# Tuning a nanobody against a Holliday junction resolvase

The target is a Holliday junction resolvase from Nitrososphaerota, a type of enzyme that cuts four-way DNA junctions.

Target sequence: MSYAKGRRFEWRVKDLLEARGWIVVRAARSKPVDLVAMKGGRILLIECKYDSSISKDRRRLLLELAEGAGAKPVLAKKRRYERGVKLIDLRDGGELSLEEL

Starting nanobody: ELQLVESGGGLVQAGGSLTVSCAASGFTSGSNIMHWSRQAPGKERELVATIFSNGAINYADTVKGRFTISRDNAKNTLYLQMNSLKPEDTAMYYCARINLTPGSRTYWGQGTQVTVSG

Predicted structure:
Amino acid sequence: MSYAKGRRFEWRVKDLLEARGWIVVRAARSKPVDLVAMKGGRILLIECKYDSSISKDRRRLLLELAEGAGAKPVLAKKRRYERGVKLIDLRDGGELSLEEL
Amino acid sequence: ELQLVESGGGLVQAGGSLTVSCAASGFTSGSNIMHWSRQAPGKERELVATIFSNGAINYADTVKGRFTISRDNAKNTLYLQMNSLKPEDTAMYYCARINLTPGSRTYWGQGTQVTVSG
Repeated sequence: MSYAKGRRFEWRVKDLLEARGWIVVRAARSKPVDLVAMKGGRILLIECKYDSSISKDRRRLLLELAEGAGAKPVLAKKRRYERGVKLIDLRDGGELSLEEL
Repeated sequence: ELQLVESGGGLVQAGGSLTVSCAASGFTSGSNIMHWSRQAPGKERELVATIFSNGAINYADTVKGRFTISRDNAKNTLYLQMNSLKPEDTAMYYCARINLTPGSRTYWGQGTQVTVSG
């Protein structure tokens, strides 16, 4: 995945959440997660994948951090030829809508 | 040893103010999330206020405008200033830290009780 396309996808996910009232922070240089989103006492820890897969090690780390934070561990993914962004709850593999967050 | 120790809880009258503190020891610098959560009897623990290492802050709607989270990095101490306290703010208040580095886990303090009467 090109760095520029992955970074633009992170901005798109950030914009989608902000449009729905979330405060979204991009992680600094050291990034075990790509985005942290906060709304009304809820926290999402988000890994963004454009045309790629989350590794088992990254998935495990996100699950551990989210459990400790009382946060939802979310994979935001998009394939090059698919419409829209898929949101996956990494605890159970279930697809989430932006309204269900 | 990595520790979070809360202090400053107590009994306060409704409408009053109280600051609770969380002293962190043994943690390295780096990207992290710190937060205050609370648990009232018979309820699930709920997130109250969060501060990310880049300074971003989030509050639960129930405390927004009344509570202020802050951090003193020189003292490794997290604060929660609580103003205009209500009886429904009565809870055990917990400090937590999540290091955003590989291999780290979430650390919790033992909590400090805040009781709001009247």

The site on the target includes strand residues I23, V25, A27, V36, M38, I43 and L45, helical residues L65, G68 and A69, and loops around K31 and G41.

Every structure and binding outcome here is computed rather than measured. Residues are numbered sequentially along each chain, without an antibody numbering scheme. Each design is made from, and compared with, the best so far, called the incumbent. The first incumbent is the starting nanobody, which has no reliably modelled position on the target.

## 1. N54L and Y59I

Would N54L and Y59I, both in CDR2, change how the nanobody is predicted to bind?

Yes, it is predicted to bind more weakly. The mutations replace an amide and a phenol with aliphatic side chains, but neither version settles convincingly on the target, so contacts cannot explain the decline. The starting nanobody remains the incumbent.

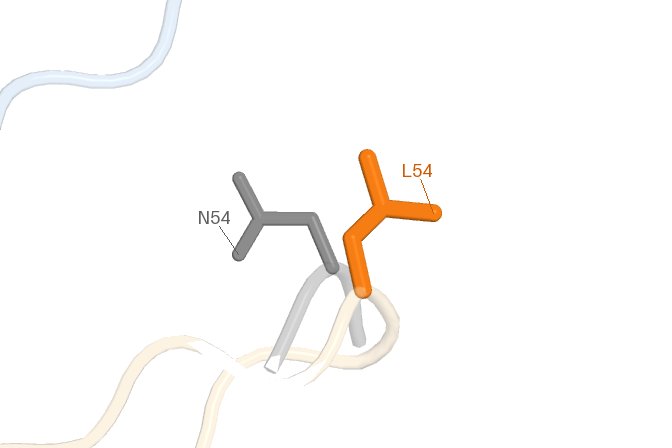
N54L is shown with the old binder laid onto the new pose, the old side chain gray and the new one orange; target residues, blue in other close-ups, are too distant to appear. Each close-up shows one of several predicted models, with close polar atoms joined by dashes; the description keeps to bonds found in a majority of the models.

## 2. T101F and S104I

Where do the predictions put the CDR3 pair T101F and S104I: stronger binder, weaker binder, or no change?

Weaker binder. Small hydroxyl-bearing residues give way to larger hydrophobic ones, and the placement stays too uncertain to supply a structural reason. Greasier loops do not automatically make an interface. Both mutations are dropped.

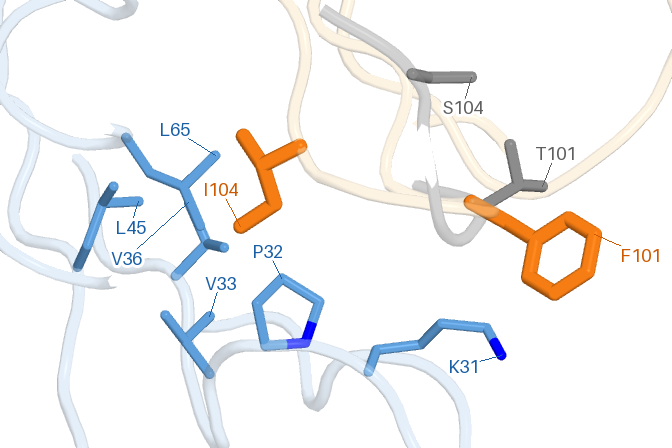
S104I and T101F, with the old binder laid onto the new pose, appear beside target K31, P32, V33, V36, L45 and L65.

## 3. S31F and I98V

Do S31F in CDR1 and I98V in CDR3 help or hurt predicted binding?

They help, and the nanobody now takes a well-defined pose. Its F31 lies against target A27 and K31, while its V98 meets the target helix at G68 and A69. Phenylalanine offers much more nonpolar surface than serine, and the shorter valine may let CDR3 approach those small helical residues closely. Either mutation could be responsible, and both enter the new incumbent.

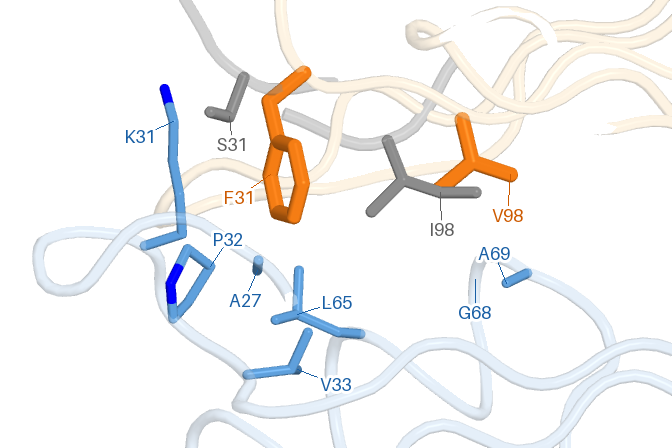
I98V and S31F are shown with target A27, K31, P32, V33, L65, G68 and A69.

## 4. F52M and T101G

Is predicted binding diminished by F52M in CDR2 together with T101G in CDR3?

No, it is enhanced. Binder M52 covers the same target residues as the phenylalanine it replaces: V25, V36 and M38. Binder G101 grazes target K31, whereas threonine makes no consistent contact, and binder F31 gains packing against target V25 and V36.

A flexible methionine may fit the hydrophobic strands more easily, or glycine may let CDR3 relax. The pair is carried forward with the credit undivided.

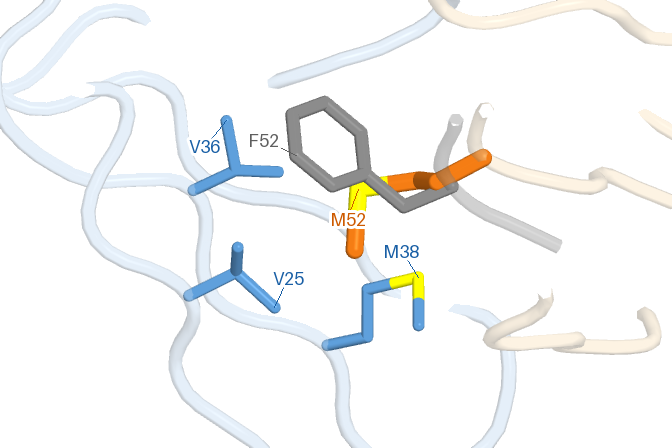
F52M is shown against target V25, V36 and M38.

## 5. F31Y and T106L

Would F31Y in CDR1 and T106L in CDR3 leave modelled binding any different from the incumbent's?

Yes, far weaker, and the pose becomes unreliable. In the incumbent, binder F31 rests on target V25, A27 and V36, and binder T106 on target G68. Tyrosine would bring a hydroxyl to a nonpolar patch, while leucine would need more room beside the helix. Either could be costly, and neither is kept.

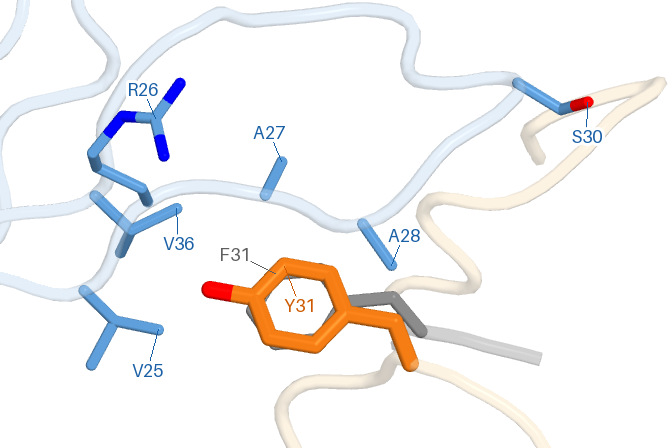
F31Y appears among target V25, R26, A27, A28, S30 and V36.

## 6. L100K and T106Q

Do L100K and T106Q, both in CDR3, make a stronger predicted binder, a weaker one, or no change?

A much weaker one, with no dependable placement. The incumbent's L100 packs against target L65 and its T106 against target G68. Putting lysine's charge into a hydrophobic contact is plausibly unfavorable, but the longer glutamine could also disturb the fit along the helix. The incumbent stands.

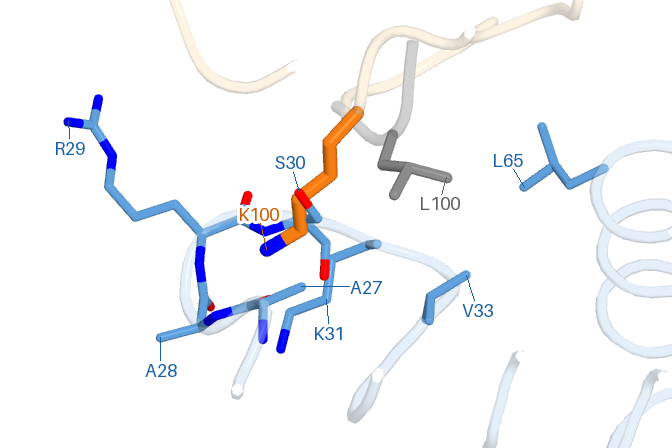
L100K, with the variant laid onto the earlier design's pose, is shown near target A27, A28, R29, S30, K31, V33 and L65.

## 7. M52Y and S104I

Does pairing M52Y in CDR2 with S104I in CDR3 help or hurt computed binding?

It hurts badly, leaving the pose uncertain. In the incumbent, binder M52 sits on target V25, V36 and M38, and binder S104 touches target L65. A rigid ring with a polar tip may suit the strand patch poorly, and isoleucine may crowd a space that serine fits. These possibilities cannot be separated, and both mutations are discarded.

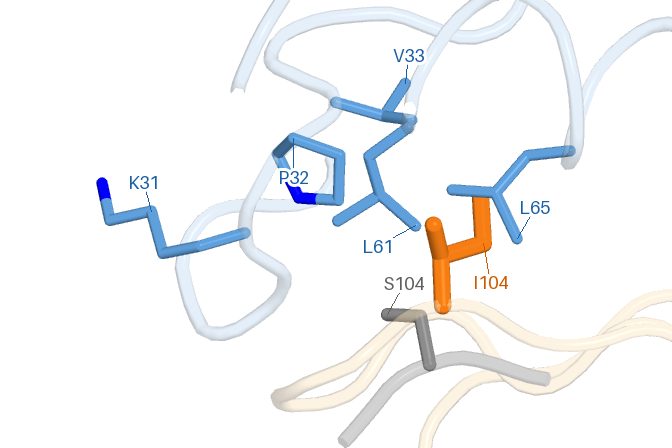
S104I, with the variant laid onto the earlier design's pose, is shown with target K31, P32, V33, L61 and L65.

## 8. A56Y

Is binding expected to diminish with A56Y in CDR2?

No, it is expected to improve. Binder A56 only brushes target M38, but Y56 packs against target I23 and M38 and hydrogen-bonds to the backbone of target G41. Tyrosine seems suited to this spot, where its ring can cover hydrophobic side chains while its hydroxyl reaches a loop.

The wider interface shifts too. Binder M52 gains target I43, and binder L100 gains target A27. Binder L47 and T50 lose their packing on target I43, as does binder H35 on target A69. This single mutation earns the credit and joins the incumbent.

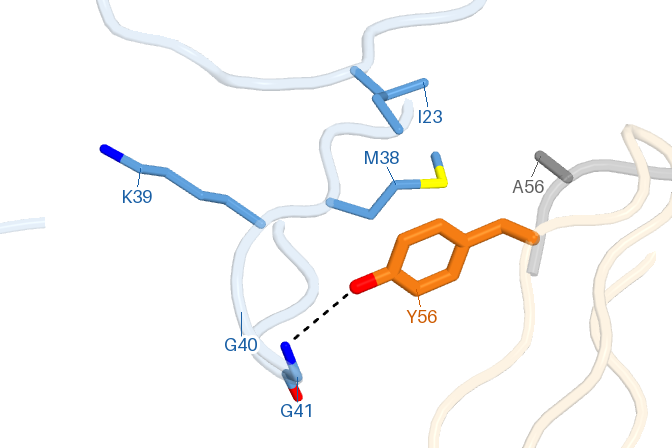
A56Y is shown beside target I23, M38, K39, G40 and G41.

## 9. N99W and L100Q

Would the neighboring CDR3 mutations N99W and L100Q alter predicted binding?

Yes, they weaken it greatly, and no trustworthy pose remains. The incumbent's N99 hardly reaches target L65, whereas its L100 packs against target A27 and L65. Glutamine would make that nonpolar contact polar, and tryptophan's bulk might distort the loop. Neither can be blamed alone, and the incumbent is unchanged.

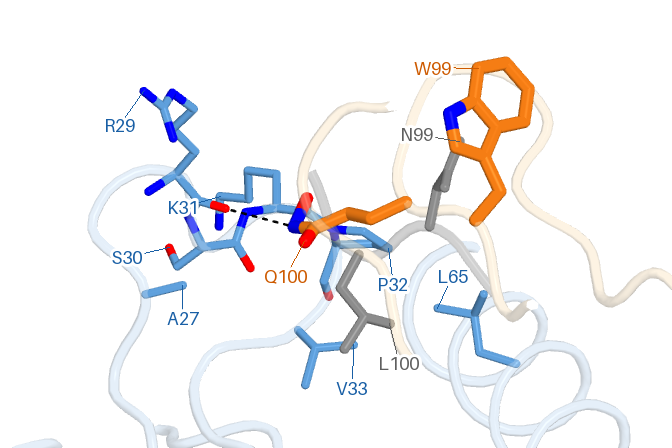
L100Q and N99W appear with target A27, R29, S30, K31, P32, V33 and L65.

## 10. N54V and N99W

Which prediction fits N54V in CDR2 plus N99W in CDR3: stronger binder, weaker binder, or no change?

A far weaker binder. Binder N54 skims target I23, V25 and M38, while V54 packs against target V25. Binder W99, for all its size, engages target L65 as faintly as asparagine does, and binder L100 loses target A27. Tryptophan may unsettle its neighbor while adding little, although it is not tested alone. Both mutations are left behind.

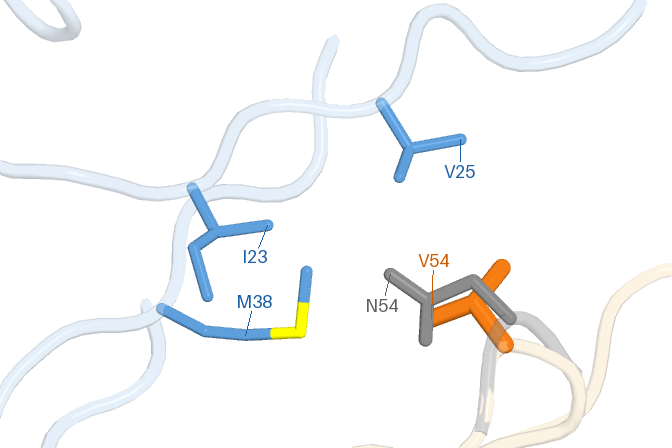
N54V is shown with target I23, V25 and M38.

## 11. M52L

Does M52L in CDR2 help or hurt modelled binding?

It helps. Leucine packs against target M38 and I43 just as methionine does, and the new contacts arise nearby. Binder N54 now packs against target M38, while binder Y56 and N58 gain hydrogen bonds to the target backbone at G40 and G41, respectively. The shorter, branched side chain may seat CDR2 more snugly while preserving its hydrophobic contact. This design becomes the incumbent.

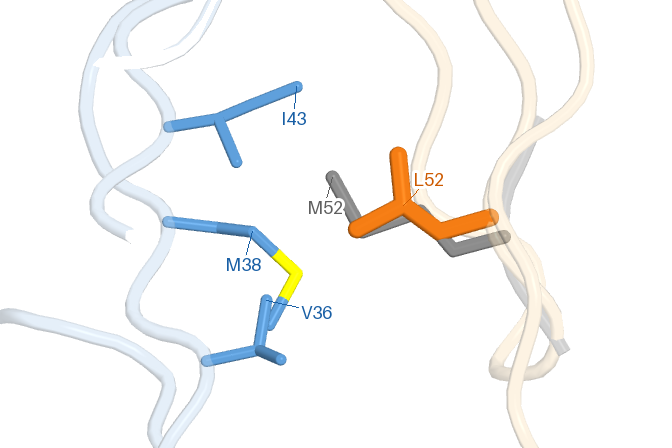
M52L is shown against target V36, M38 and I43.

## 12. F31Y and Y56N

Is computed binding diminished in the design carrying F31Y in CDR1 and Y56N in CDR2?

Yes, it is diminished. Binder Y31 keeps target A27 and V36 but trades target V25 for K31. Binder N56 keeps target M38 but lacks tyrosine's packing on target I23 and its hydrogen bonds to the G40 and G41 backbone, probably because it is too short.

Elsewhere, binder I33, N54 and L100 lose some packing, while binder H35, L47 and T50 gain some. Both mutations may contribute to the decline, and neither is retained.

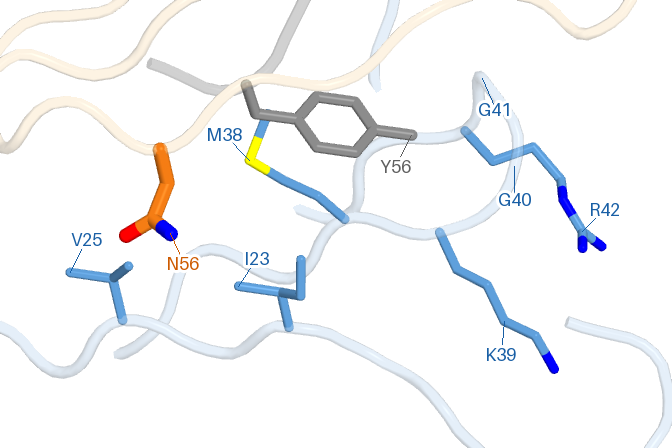
Y56N appears beside target I23, V25, M38, K39, G40, G41 and R42.

## 13. G101V

Would G101V in CDR3 leave the nanobody binding any differently in the predictions?

Yes, it is predicted to bind far more weakly. Binder G101 only grazes target A28, and V101 only grazes target S30 and P32. Meanwhile, binder L100 loses target L45 and binder N54 loses target M38, although binder T50 gains target I43. Glycine may permit a loop shape that a branched side chain resists, so a residue with little contact can still matter greatly. G101 stays.

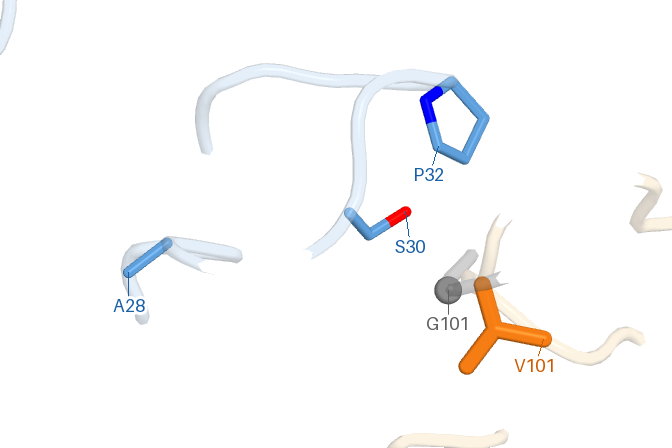
G101V is shown near target A28, S30 and P32.

## 14. H35N and N58Q

How does predicted binding sort for H35N in CDR1 with N58Q in CDR2: stronger, weaker, or unchanged?

Much weaker. Binder N35 preserves histidine's hydrogen bond to the backbone of target G68. Binder Q58 still touches target G41 but loses the hydrogen bond there. Binder N54 and L100 come away from target M38 and L45, respectively, while binder T50 gains target I43. A shift in overall seating may be the cost, but the contacts do not say which mutation causes it. The incumbent holds.

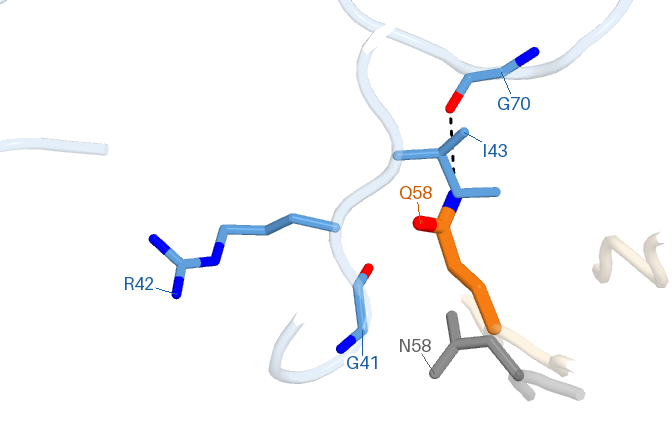
N58Q is shown with target G41, R42, I43 and G70.

## 15. T106Q

Does T106Q in CDR3, on its own, help or hurt predicted binding?

It hurts severely. Binder Q106 keeps threonine's packing against target G68 and even adds a hydrogen bond to that residue's backbone. Binder N54 loses target M38, and binder T50 gains target I43.

These modest changes do not explain so large a drop, though the longer side chain may fit awkwardly against the helix. The result also cautions against blaming design 6 on L100K alone. T106 is retained.

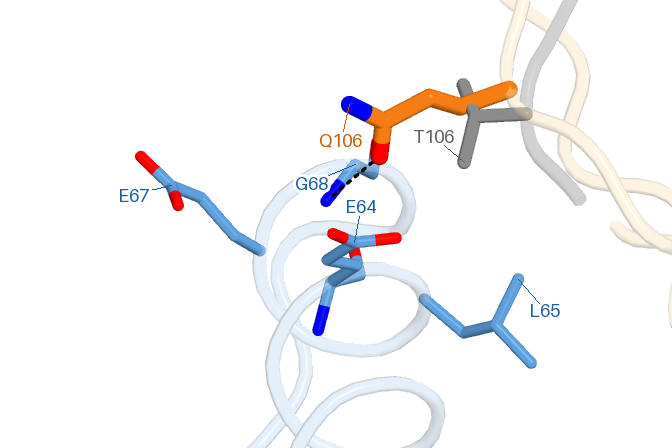
T106Q appears beside target E64, L65, E67 and G68.

## 16. N58S

Is modelled binding diminished by N58S in CDR2?

No, it is essentially unchanged. Binder S58 still rests against target G41 but lacks asparagine's hydrogen bond to its backbone. That bond therefore looks dispensable, which suggests that the decline in design 14 owes more to glutamine's length or to H35N. With no clear gain, the incumbent keeps N58.

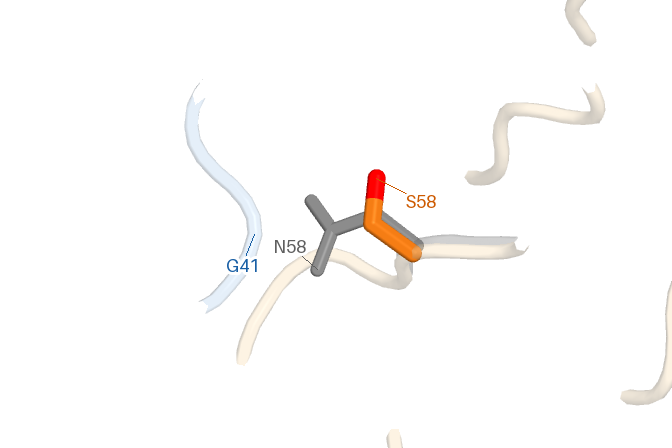
N58S is shown next to target G41.

## The resulting nanobody

The best overall is design 11, which differs from the start by S31F, F52L, A56Y, I98V and T101G. It has a confidently modelled interface and is predicted to bind far better than the starting nanobody.

Final sequence: ELQLVESGGGLVQAGGSLTVSCAASGFTSGFNIMHWSRQAPGKERELVATILSNGYINYADTVKGRFTISRDNAKNTLYLQMNSLKPEDTAMYYCARVNLGPGSRTYWGQGTQVTVSG

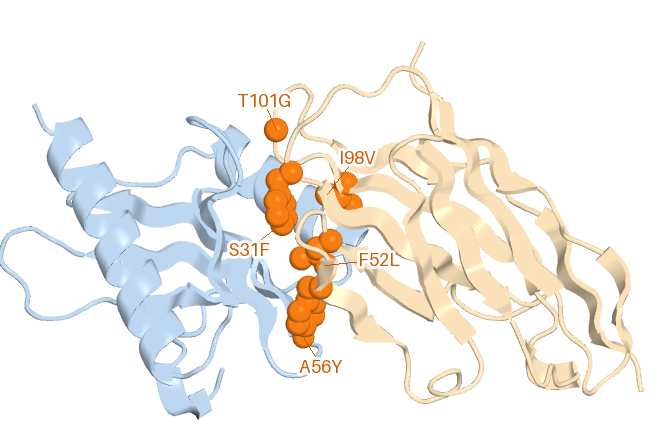
The final complex is shown with the target pale blue, the binder pale orange and the side chains that differ from the start as orange spheres.

## What this target wants

The predictions favor hydrophobic coverage of the target's strands. Binder F31 covers target V25, A27 and V36, and binder L52, preferred over methionine, covers target M38 and I43. Binder position 56 favors tyrosine, which combines packing on target I23 and M38 with hydrogen bonds to the target backbone at G40 and G41. Nearby, binder N54 adds packing, and position 58 accepts asparagine or serine.

Along the target helix, the favored design uses compact side chains at V98, S104 and T106, supported by packing from its I33 and a hydrogen bond from its H35. Binder L100 bridges target A27, V33, L45 and L65, with the adjacent glycine at 101 perhaps allowing it to fit.

The clearest things to avoid in the binder are valine at 101 and glutamine at 106, each predicted to be very costly alone. Paired mutations also cast doubt on tyrosine at 31 or 52, aliphatic residues at 54, tryptophan at 99, polar or charged residues at 100, and isoleucine at 104. Overall, the predictions favor nonpolar side chains sized to their patches, and an extra hydrogen bond or added bulk is no guarantee of improvement.